# Nanobody design against a rodent KHDC1-like protein

The target is a rodent KHDC1-like protein, or possibly one domain of it.

Target sequence: MGAWWTWPENFDAPLVFYLTEEQEKVIFGQGDAFLPCIEKHSHTLIQLEPWFTATSHTQVTVVGPPKAKQWLRNMVQYLGHQDARCQAQGLEMLQHVRSQPLTKEDLAFSFIACPDTVLLLS

The binder is a 122-residue nanobody, numbered sequentially along its chain.

Starting sequence: QVQLVESGGGLVQAGGSLRLSCAASGRTFNILLVGWFRQAPGKERDIVAAITSRTGLAYYADSVKGRFTISRDNAKNTVYLQMNSLKPEDTAVYYCNAYELLGNGVEVSESWGQGTQVTVSS

Folding the sequences together gives this model.
């Protein structure tokens, strides 16, 4: 995790997704105030670009180790999920990455599905 | 593609200081990361430091921590490497490098400068 940026393969296949203004504020805070800490703690580089449409969206591009990108993808997916338990899981992930670096254990943990479904218990 | 030009190298006594500059030109708006590498005669090219373009997060090789500082001036599209407490072991050609996100949002391109010689005499 330390010098991840020295490995050229960590710049391959960037993760790209789009956020509404409200979603950007939830994840990165007002004026993107939490972008530096999320970038640092997730072991990634995150580029935000304006997406000029009728509704203001932001293109988010993430480079970094595959497990770090997948962790962030999972967090964003959970934050935007229709199910309240998935949303709560996403919020816990967000609060975690804002406050402290992701560990190897955090990155190794796999989220399979929302905890409120019967399929998660089988 | 971005073009990179290094400057500021030269001959300096051990214990002295130098400031290297890496000026970027061309399509500079999507630079993600600028790094400094060095190559001594007969050695492989080694990472020295890197800085994120948007958030200014800096990374350092262990061999230079506490002695070197990387910084940026985004208005001038220039990244600096302040090298203090120089040692003969720091003698090398110093190269700047940039990772740039292409306009398609899914490809990252790598660019290198031509290098600048730093020689530290005992």
């Amino acid at each position: 995790m330390g010098a991840w940026w020295t490995w050229p393969e960590n710049f391959d296949a960037p993760l790209v997704f789009y956020l509404t203004e409200e979603q950007e504020k939830v994840i990165f805070g007002q004026g993107d105030a939490f972008l530096p800490c999320i970038e640092k703690h997730s072991h990634t580089l995150i580029q935000l670009e304006p997406w000029f449409t009728a509704t203001s969206h932001t293109q988010v591009t993430v480079v970094g180790p595959p497990k770090a990108k997948q962790w962030l993808r999972n967090m964003v997916q959970y934050l935007g999920h229709q199910d309240a338990r998935c949303q709560a899981q996403g919020l816990e992930m967000l609060q975690h990455v804002r406050s402290q670096p992701l560990t190897k254990e955090d990155l190794a943990f796999s989220f399979i599905a929302c905890p409120d479904t019967v399929l998660l218990l089988s | 593609q971005v073009q990179l030009v290094e400057s500021g190298g030269g001959l300096v006594q051990a214990g002295g200081s130098l400031r290297l500059s890496c000026a970027a030109s061309g399509r500079t708006f999507n630079i993600l990361l600028v790094g400094w590498f060095r190559q001594a005669p007969g050695k492989e090219r080694d990472i020295v430091a890197a800085i994120t373009s948007r958030t200014g997060l800096a990374y350092y090789a262990d061999s230079v921590k506490g002695r070197f500082t990387i910084s940026r001036d985004n208005a001038k599209n220039t990244v600096y490497l302040q090298m203090n407490s120089l040692k003969p072991e720091d003698t090398a050609v110093y190269y700047c490098n940039a990772y740039e996100l292409l306009g398609n949002g899914v490809e990252v391109s790598e660019s290198w400068g031509q290098g600048t010689q730093v020689t530290v005499s005992s």

The target site spans helical residues, including W5, F11, L35, P36, E39 and K40, and strand residues, including L45, Q47, E49, T61 and V63. All structures and binding effects here are model predictions, and experiments might disagree.

Each design mutates the parent, meaning the best nanobody so far, and is compared with it.

## 1. Y99M/G105F

Both mutations lie in CDR3. The starting nanobody has no reliable pose, so neither old residue has an assignable partner. The pair is predicted to diminish binding. The variant also lacks a pose, leaving no contacts to explain the loss.

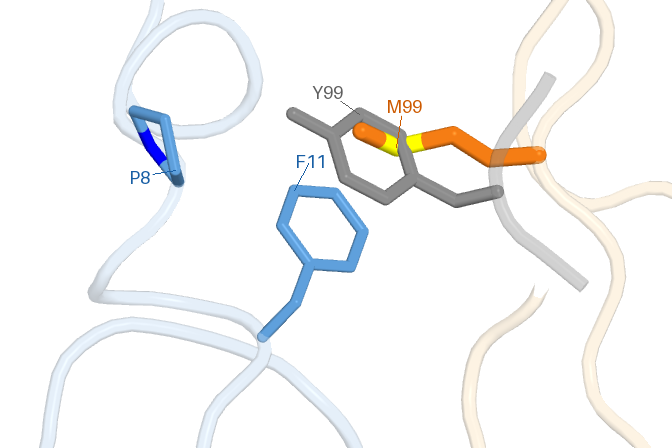
Y99M near target P8 and F11, with the old side chain gray, the new one orange and target residues blue. Throughout, dashed lines are the polar contacts of just the one model drawn; the text counts only contacts that most of the models share.

## 2. S53G/E107T

S53 in CDR2 and E107 in CDR3 likewise have no known partners. Changing them is predicted to boost binding, and this design becomes the parent. A defined pose emerges, although neither new residue steadily touches the target. Extra backbone freedom or the removal of a negative charge may help indirectly.

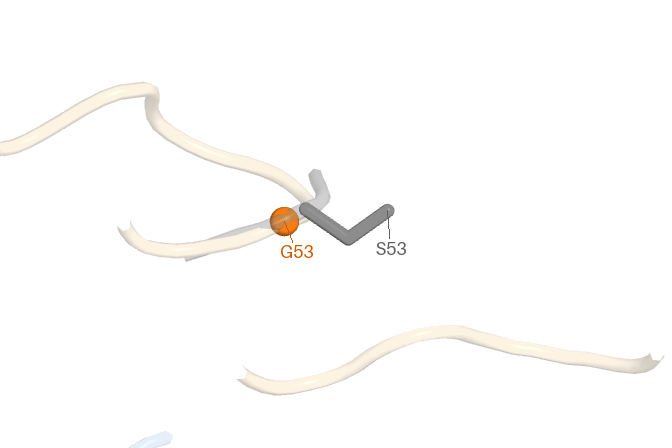
S53G, with no target residue close enough to draw.

## 3. N30Q/L33D

In CDR1, N30 hydrogen-bonds to target Q47 and E49, while L33 rests against target W5 and L45. The mutations are predicted to destabilize the complex severely, and the pose is lost. Aspartate probably suits this hydrophobic patch poorly, though the longer glutamine could also misplace the hydrogen bonds.

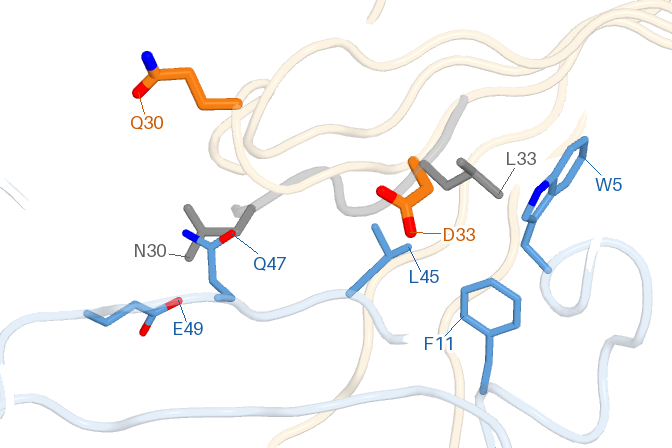
L33D and N30Q with target W5, F11, L45, Q47 and E49.

## 4. L57Y/Y99S/L101N

CDR2 residue L57 lies against target K40. In CDR3, Y99 meets target F11, and L101 covers target Q47 and T61. Binding is predicted to diminish sharply, with no dependable pose. Two smaller or more polar replacements probably sacrifice CDR3 packing, while tyrosine may crowd CDR2.

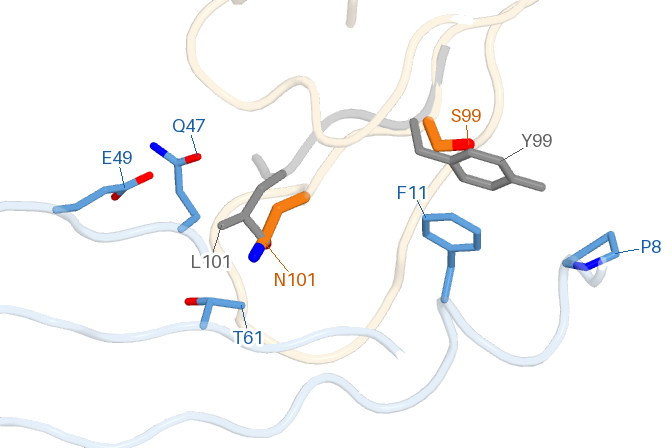
L101N and Y99S with target F11, Q47, E49 and T61.

## 5. T52Y/T55S/G105D

In CDR2, T52 touches target L45, and T55 contacts target L35 and P36 while hydrogen-bonding to E39. The CDR3 backbone at G105 bonds to target T61. This combination is predicted to destabilize the complex greatly. No clear pose survives, perhaps because tyrosine overfills position 52 or serine lacks threonine's packing methyl group.

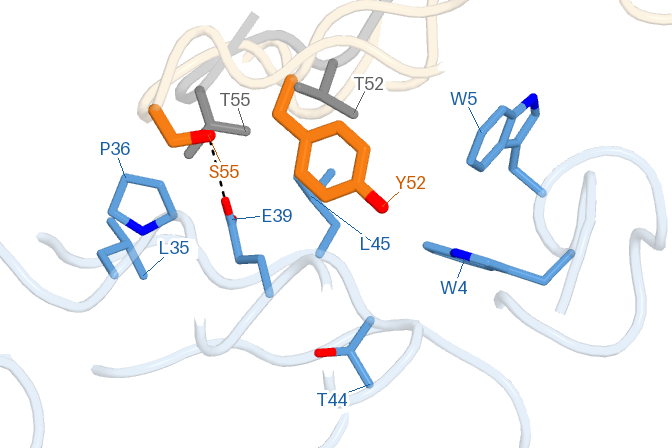
T52Y and T55S with target L35, P36, E39 and L45.

## 6. L32R/Y99G/L101I

CDR1 residue L32 touches target V63, Y99 meets target F11, and L101 contacts target Q47 and T61. A large drop in binding is predicted, and placement becomes uncertain. Introducing a charge beside valine, deleting an aromatic ring and shifting a side-chain branch could each spoil the fit.

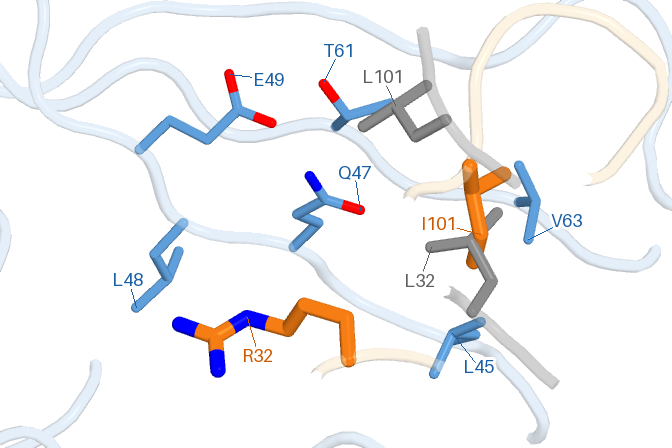
L101I and L32R with target Q47, E49, T61 and V63.

## 7. L57K/Y99G

L57 leans on target K40, and Y99 on target F11. Replacing both is predicted to diminish binding greatly. The nanobody no longer settles into a pose. Lysine could repel target K40, and glycine leaves no side chain to meet target F11.

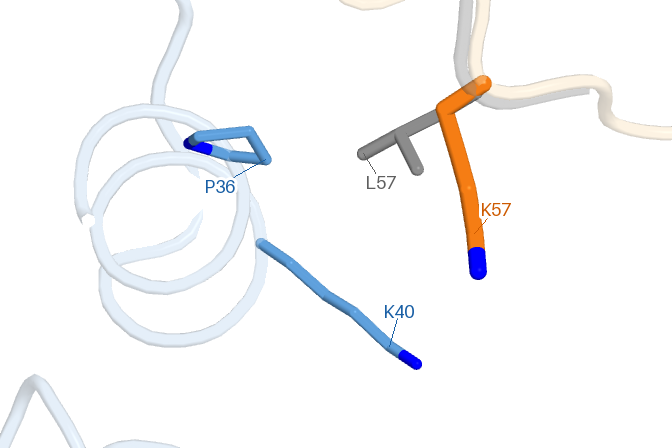
L57K with target P36 and K40.

## 8. F29S/T52S/L57I

F29 in CDR1 has no steady partner, T52 touches target L45, and L57 touches target K40. The trio is predicted to stabilize the complex substantially and becomes the parent.

The S29 backbone hydrogen-bonds to target Q47, S52 bonds to target E39, and I57 reaches target P36 as well as K40. Binder R54 gains a bond to the target L48 backbone. Binder L33 trades target W5 for F11, and binder N30 stops packing against target Q47. The gain plausibly reflects added hydrogen bonds and a closer CDR2 fit, but no mutation is isolated.

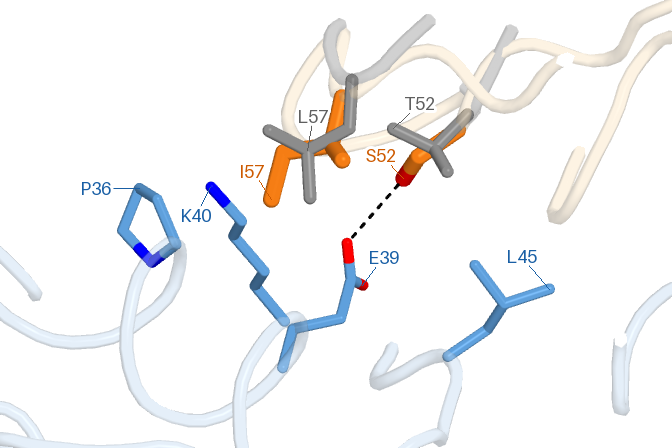
L57I and T52S with target P36, E39, K40 and L45.

## 9. G53S/E100K/T107E

G53, E100 and T107 all lack steady target contacts. Two mutations restore starting residues, and the third reverses a CDR3 charge. Together they are predicted to destabilize the complex markedly, and the pose disappears. Direct contacts do not explain this. The result fits an indirect role for G53 or T107, but E100K could also be responsible.

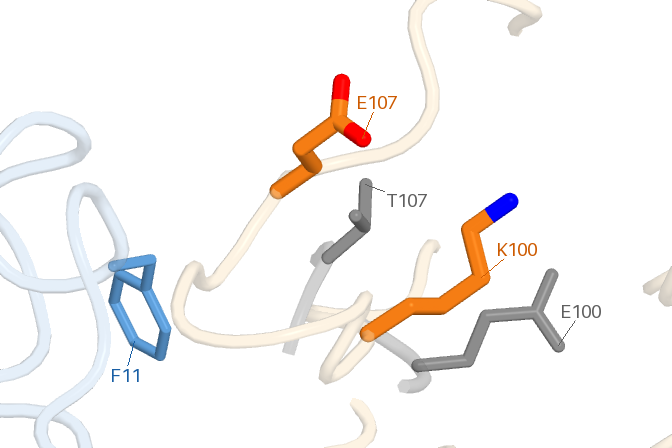
T107E and E100K with target F11.

## 10. Y59I/Y99W

Y59 in CDR2 contacts target W5, and Y99 contacts target F11. Predicted binding diminishes steeply, and no reliable pose remains. Isoleucine lacks a flat aromatic face, while tryptophan may be too large for the space tyrosine fills.

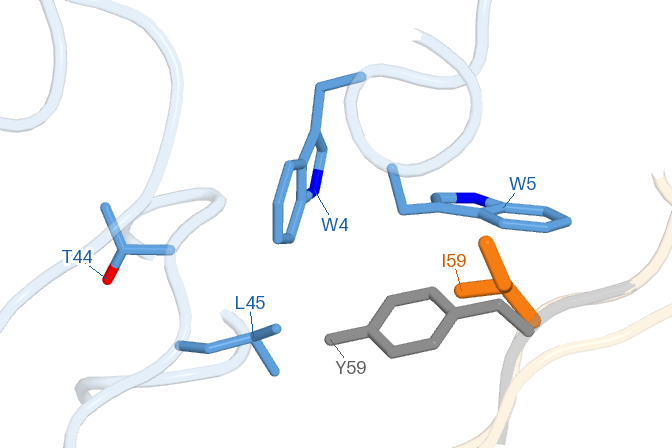
Y59I with target W4, W5, T44 and L45.

## 11. S52T/G105R/V108G

S52 hydrogen-bonds to target E39, the G105 backbone bonds to target T61, and V108 in CDR3 touches target F11 and P14. These mutations are predicted to diminish binding, so the parent stays.

T52 contacts target L45 instead of E39, and neither R105 nor G108 holds a partner. Binder L32 also loses target V63. Binder N104 gains contacts with target V16 and Q59, apparently too little to compensate.

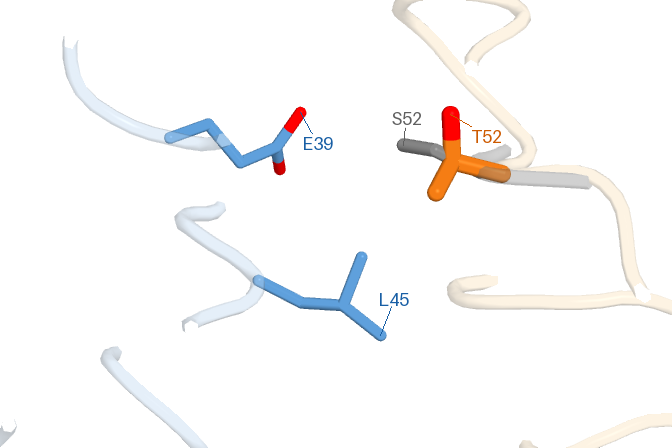
S52T with target E39 and L45.

## 12. T55R/Y59V/G105N

T55 nestles against target L35, P36 and E39, hydrogen-bonding to the last. Y59 meets target W5, and G105 bonds to target T61. The complex is predicted to be strongly destabilized, with no settled pose. Arginine may fit poorly in threonine's compact site, and valine removes an aromatic contact.

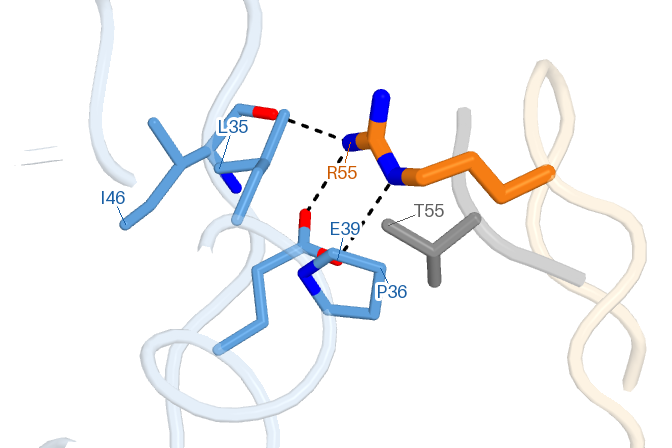
T55R with target L35, P36, E39 and I46.

## 13. L33Y/Y59H/L101M

L33 contacts target F11 and L45, Y59 meets target W5, and L101 covers target Q47 and T61. The changes are predicted to diminish binding heavily. The pose is lost even though all three replacements can make nonpolar contacts, suggesting that shape matters at one or more of these positions.

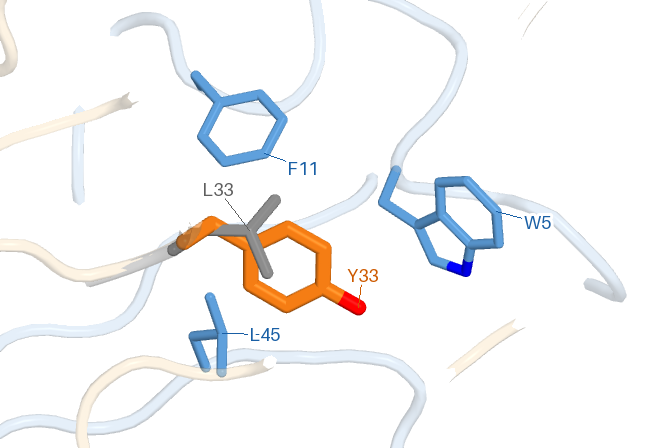
L33Y with target W5, F11 and L45.

## 14. E100V/G105L

E100 has no steady partner, while the G105 backbone bonds to target T61. Predicted binding is essentially unchanged, and the parent is kept. Neither new residue engages the target steadily. The bond to target T61 therefore seems dispensable, unless E100V offsets its loss.

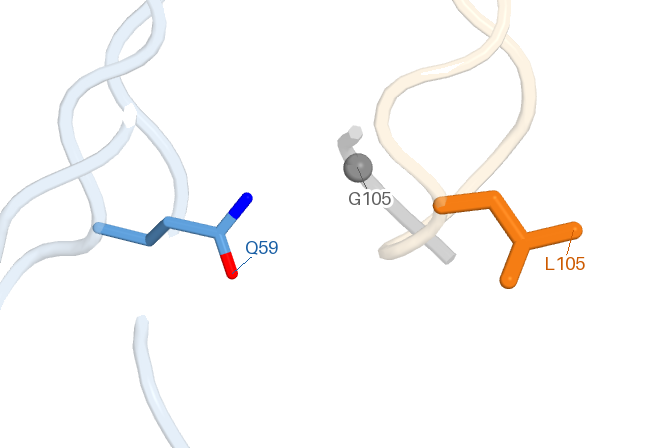
G105L with target Q59.

## 15. A58P/E100V/L102S

A58 in CDR2 and E100 and L102 in CDR3 make no lasting target contacts. The set is predicted to boost binding and is carried forward as the parent.

The new residues also lack partners, but binder Y59 gains target W4, and the binder N104 backbone bonds to target Q59. Proline may stiffen CDR2, or the other mutations may reposition CDR3. Their contributions cannot be separated.

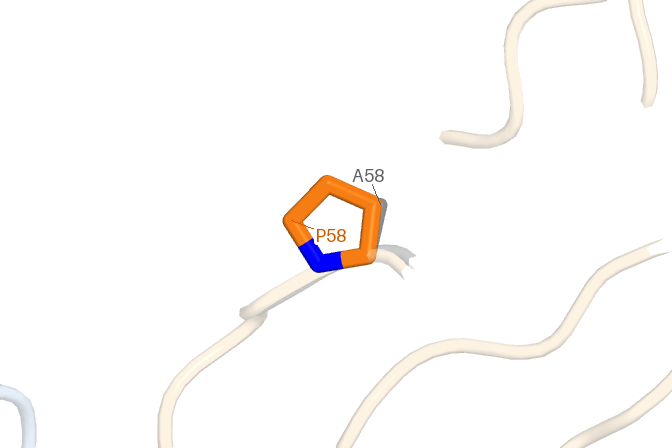
A58P, with no target residue near enough to draw.

## 16. L33Y/I57W

L33 sits against target F11 and L45, and I57 against target P36 and K40. Enlarging both to aromatics is predicted to destabilize the complex severely. No dependable pose remains. Crowding is a likely cause, consistent with designs 4 and 13, which also put rings at these positions.

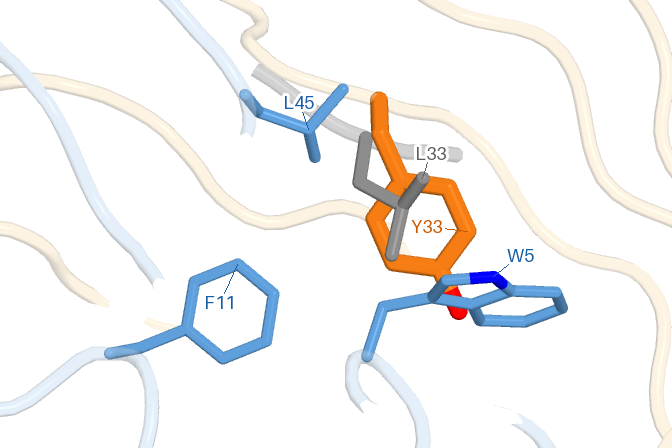
L33Y beside target W5, F11 and L45.

## 17. T55R/N104H

T55 contacts target L35, P36 and E39, and the N104 backbone bonds to target Q59. This pair is predicted to diminish binding greatly.

H104 keeps the backbone bond. R55 retains target L35, forms a salt bridge with target E39 and bonds to the target I46 backbone, but loses target P36. Binder S52 loses target E39, while binder R54 abandons target D32 and L35 for Q47 and E49. The new salt bridges probably fail to repay this disruption of CDR2.

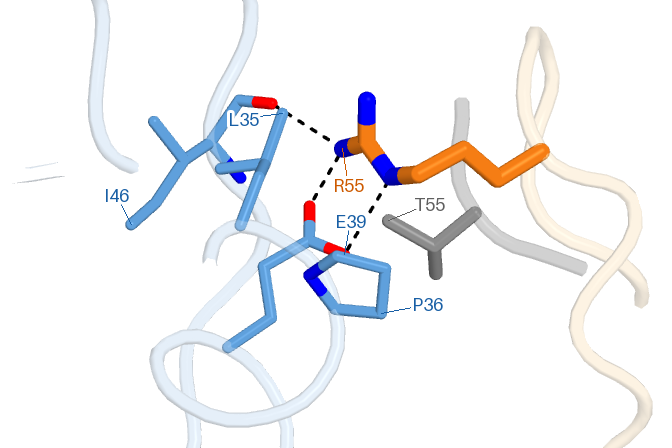
T55R beside target L35, P36, E39 and I46.

## 18. Y99L/L101Y

Y99 meets target F11, and L101 covers target Q47 and T61. Swapping their side chains is predicted to destabilize the complex greatly, leaving the pose unresolved. Composition is unchanged, so each position probably needs its own shape.

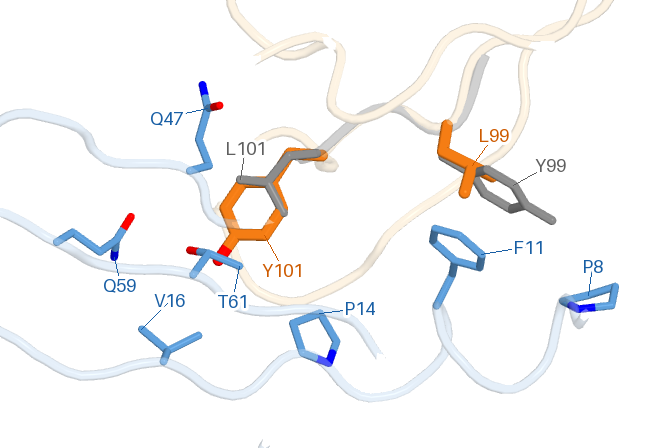
L101Y and Y99L with target F11, P14, Q47 and T61.

## The resulting nanobody

Design 15 is best overall, with a confidently modelled interface and far stronger predicted binding than the start. It carries F29S/T52S/S53G/L57I/A58P/E100V/L102S/E107T.

Final sequence: QVQLVESGGGLVQAGGSLRLSCAASGRTSNILLVGWFRQAPGKERDIVAAISGRTGIPYYADSVKGRFTISRDNAKNTVYLQMNSLKPEDTAVYYCNAYVLSGNGVTVSESWGQGTQVTVSS

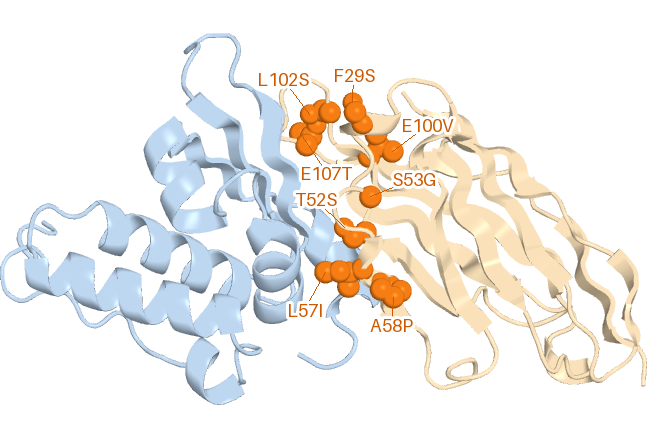
The final complex, with the target pale blue, the binder pale orange and side chains that differ from the start as orange spheres.

## What the predictions favor

In CDR2, the predictions favor small hydroxyl side chains at binder S52 and T55, both hydrogen-bonding to target E39, and a branched aliphatic I57 against target P36 and K40. Binder R54 supplies a salt bridge to target D32, although it was never mutated.

Hydrophobic packing carries much of the rest. Binder Y59 meets target W4 and W5, supported at W5 by binder A50 and framework I47. Binder L33 and Y99 share target F11, L32 covers target V63, L101 covers target Q47 and T61, and V108 touches target P14. Backbone bonds from binder S29, N104 and G105 reach the target's strands. Binder G53, P58, V100, S102 and T107 accompany predicted gains without steady contacts of their own.

The predictions argue against aromatics at binder positions 33, 52, 57 and 101, charges at 32, 33, 55 and 57, and replacing either Y59 or Y99. Because mutations always come in groups, each of these preferences remains an inference.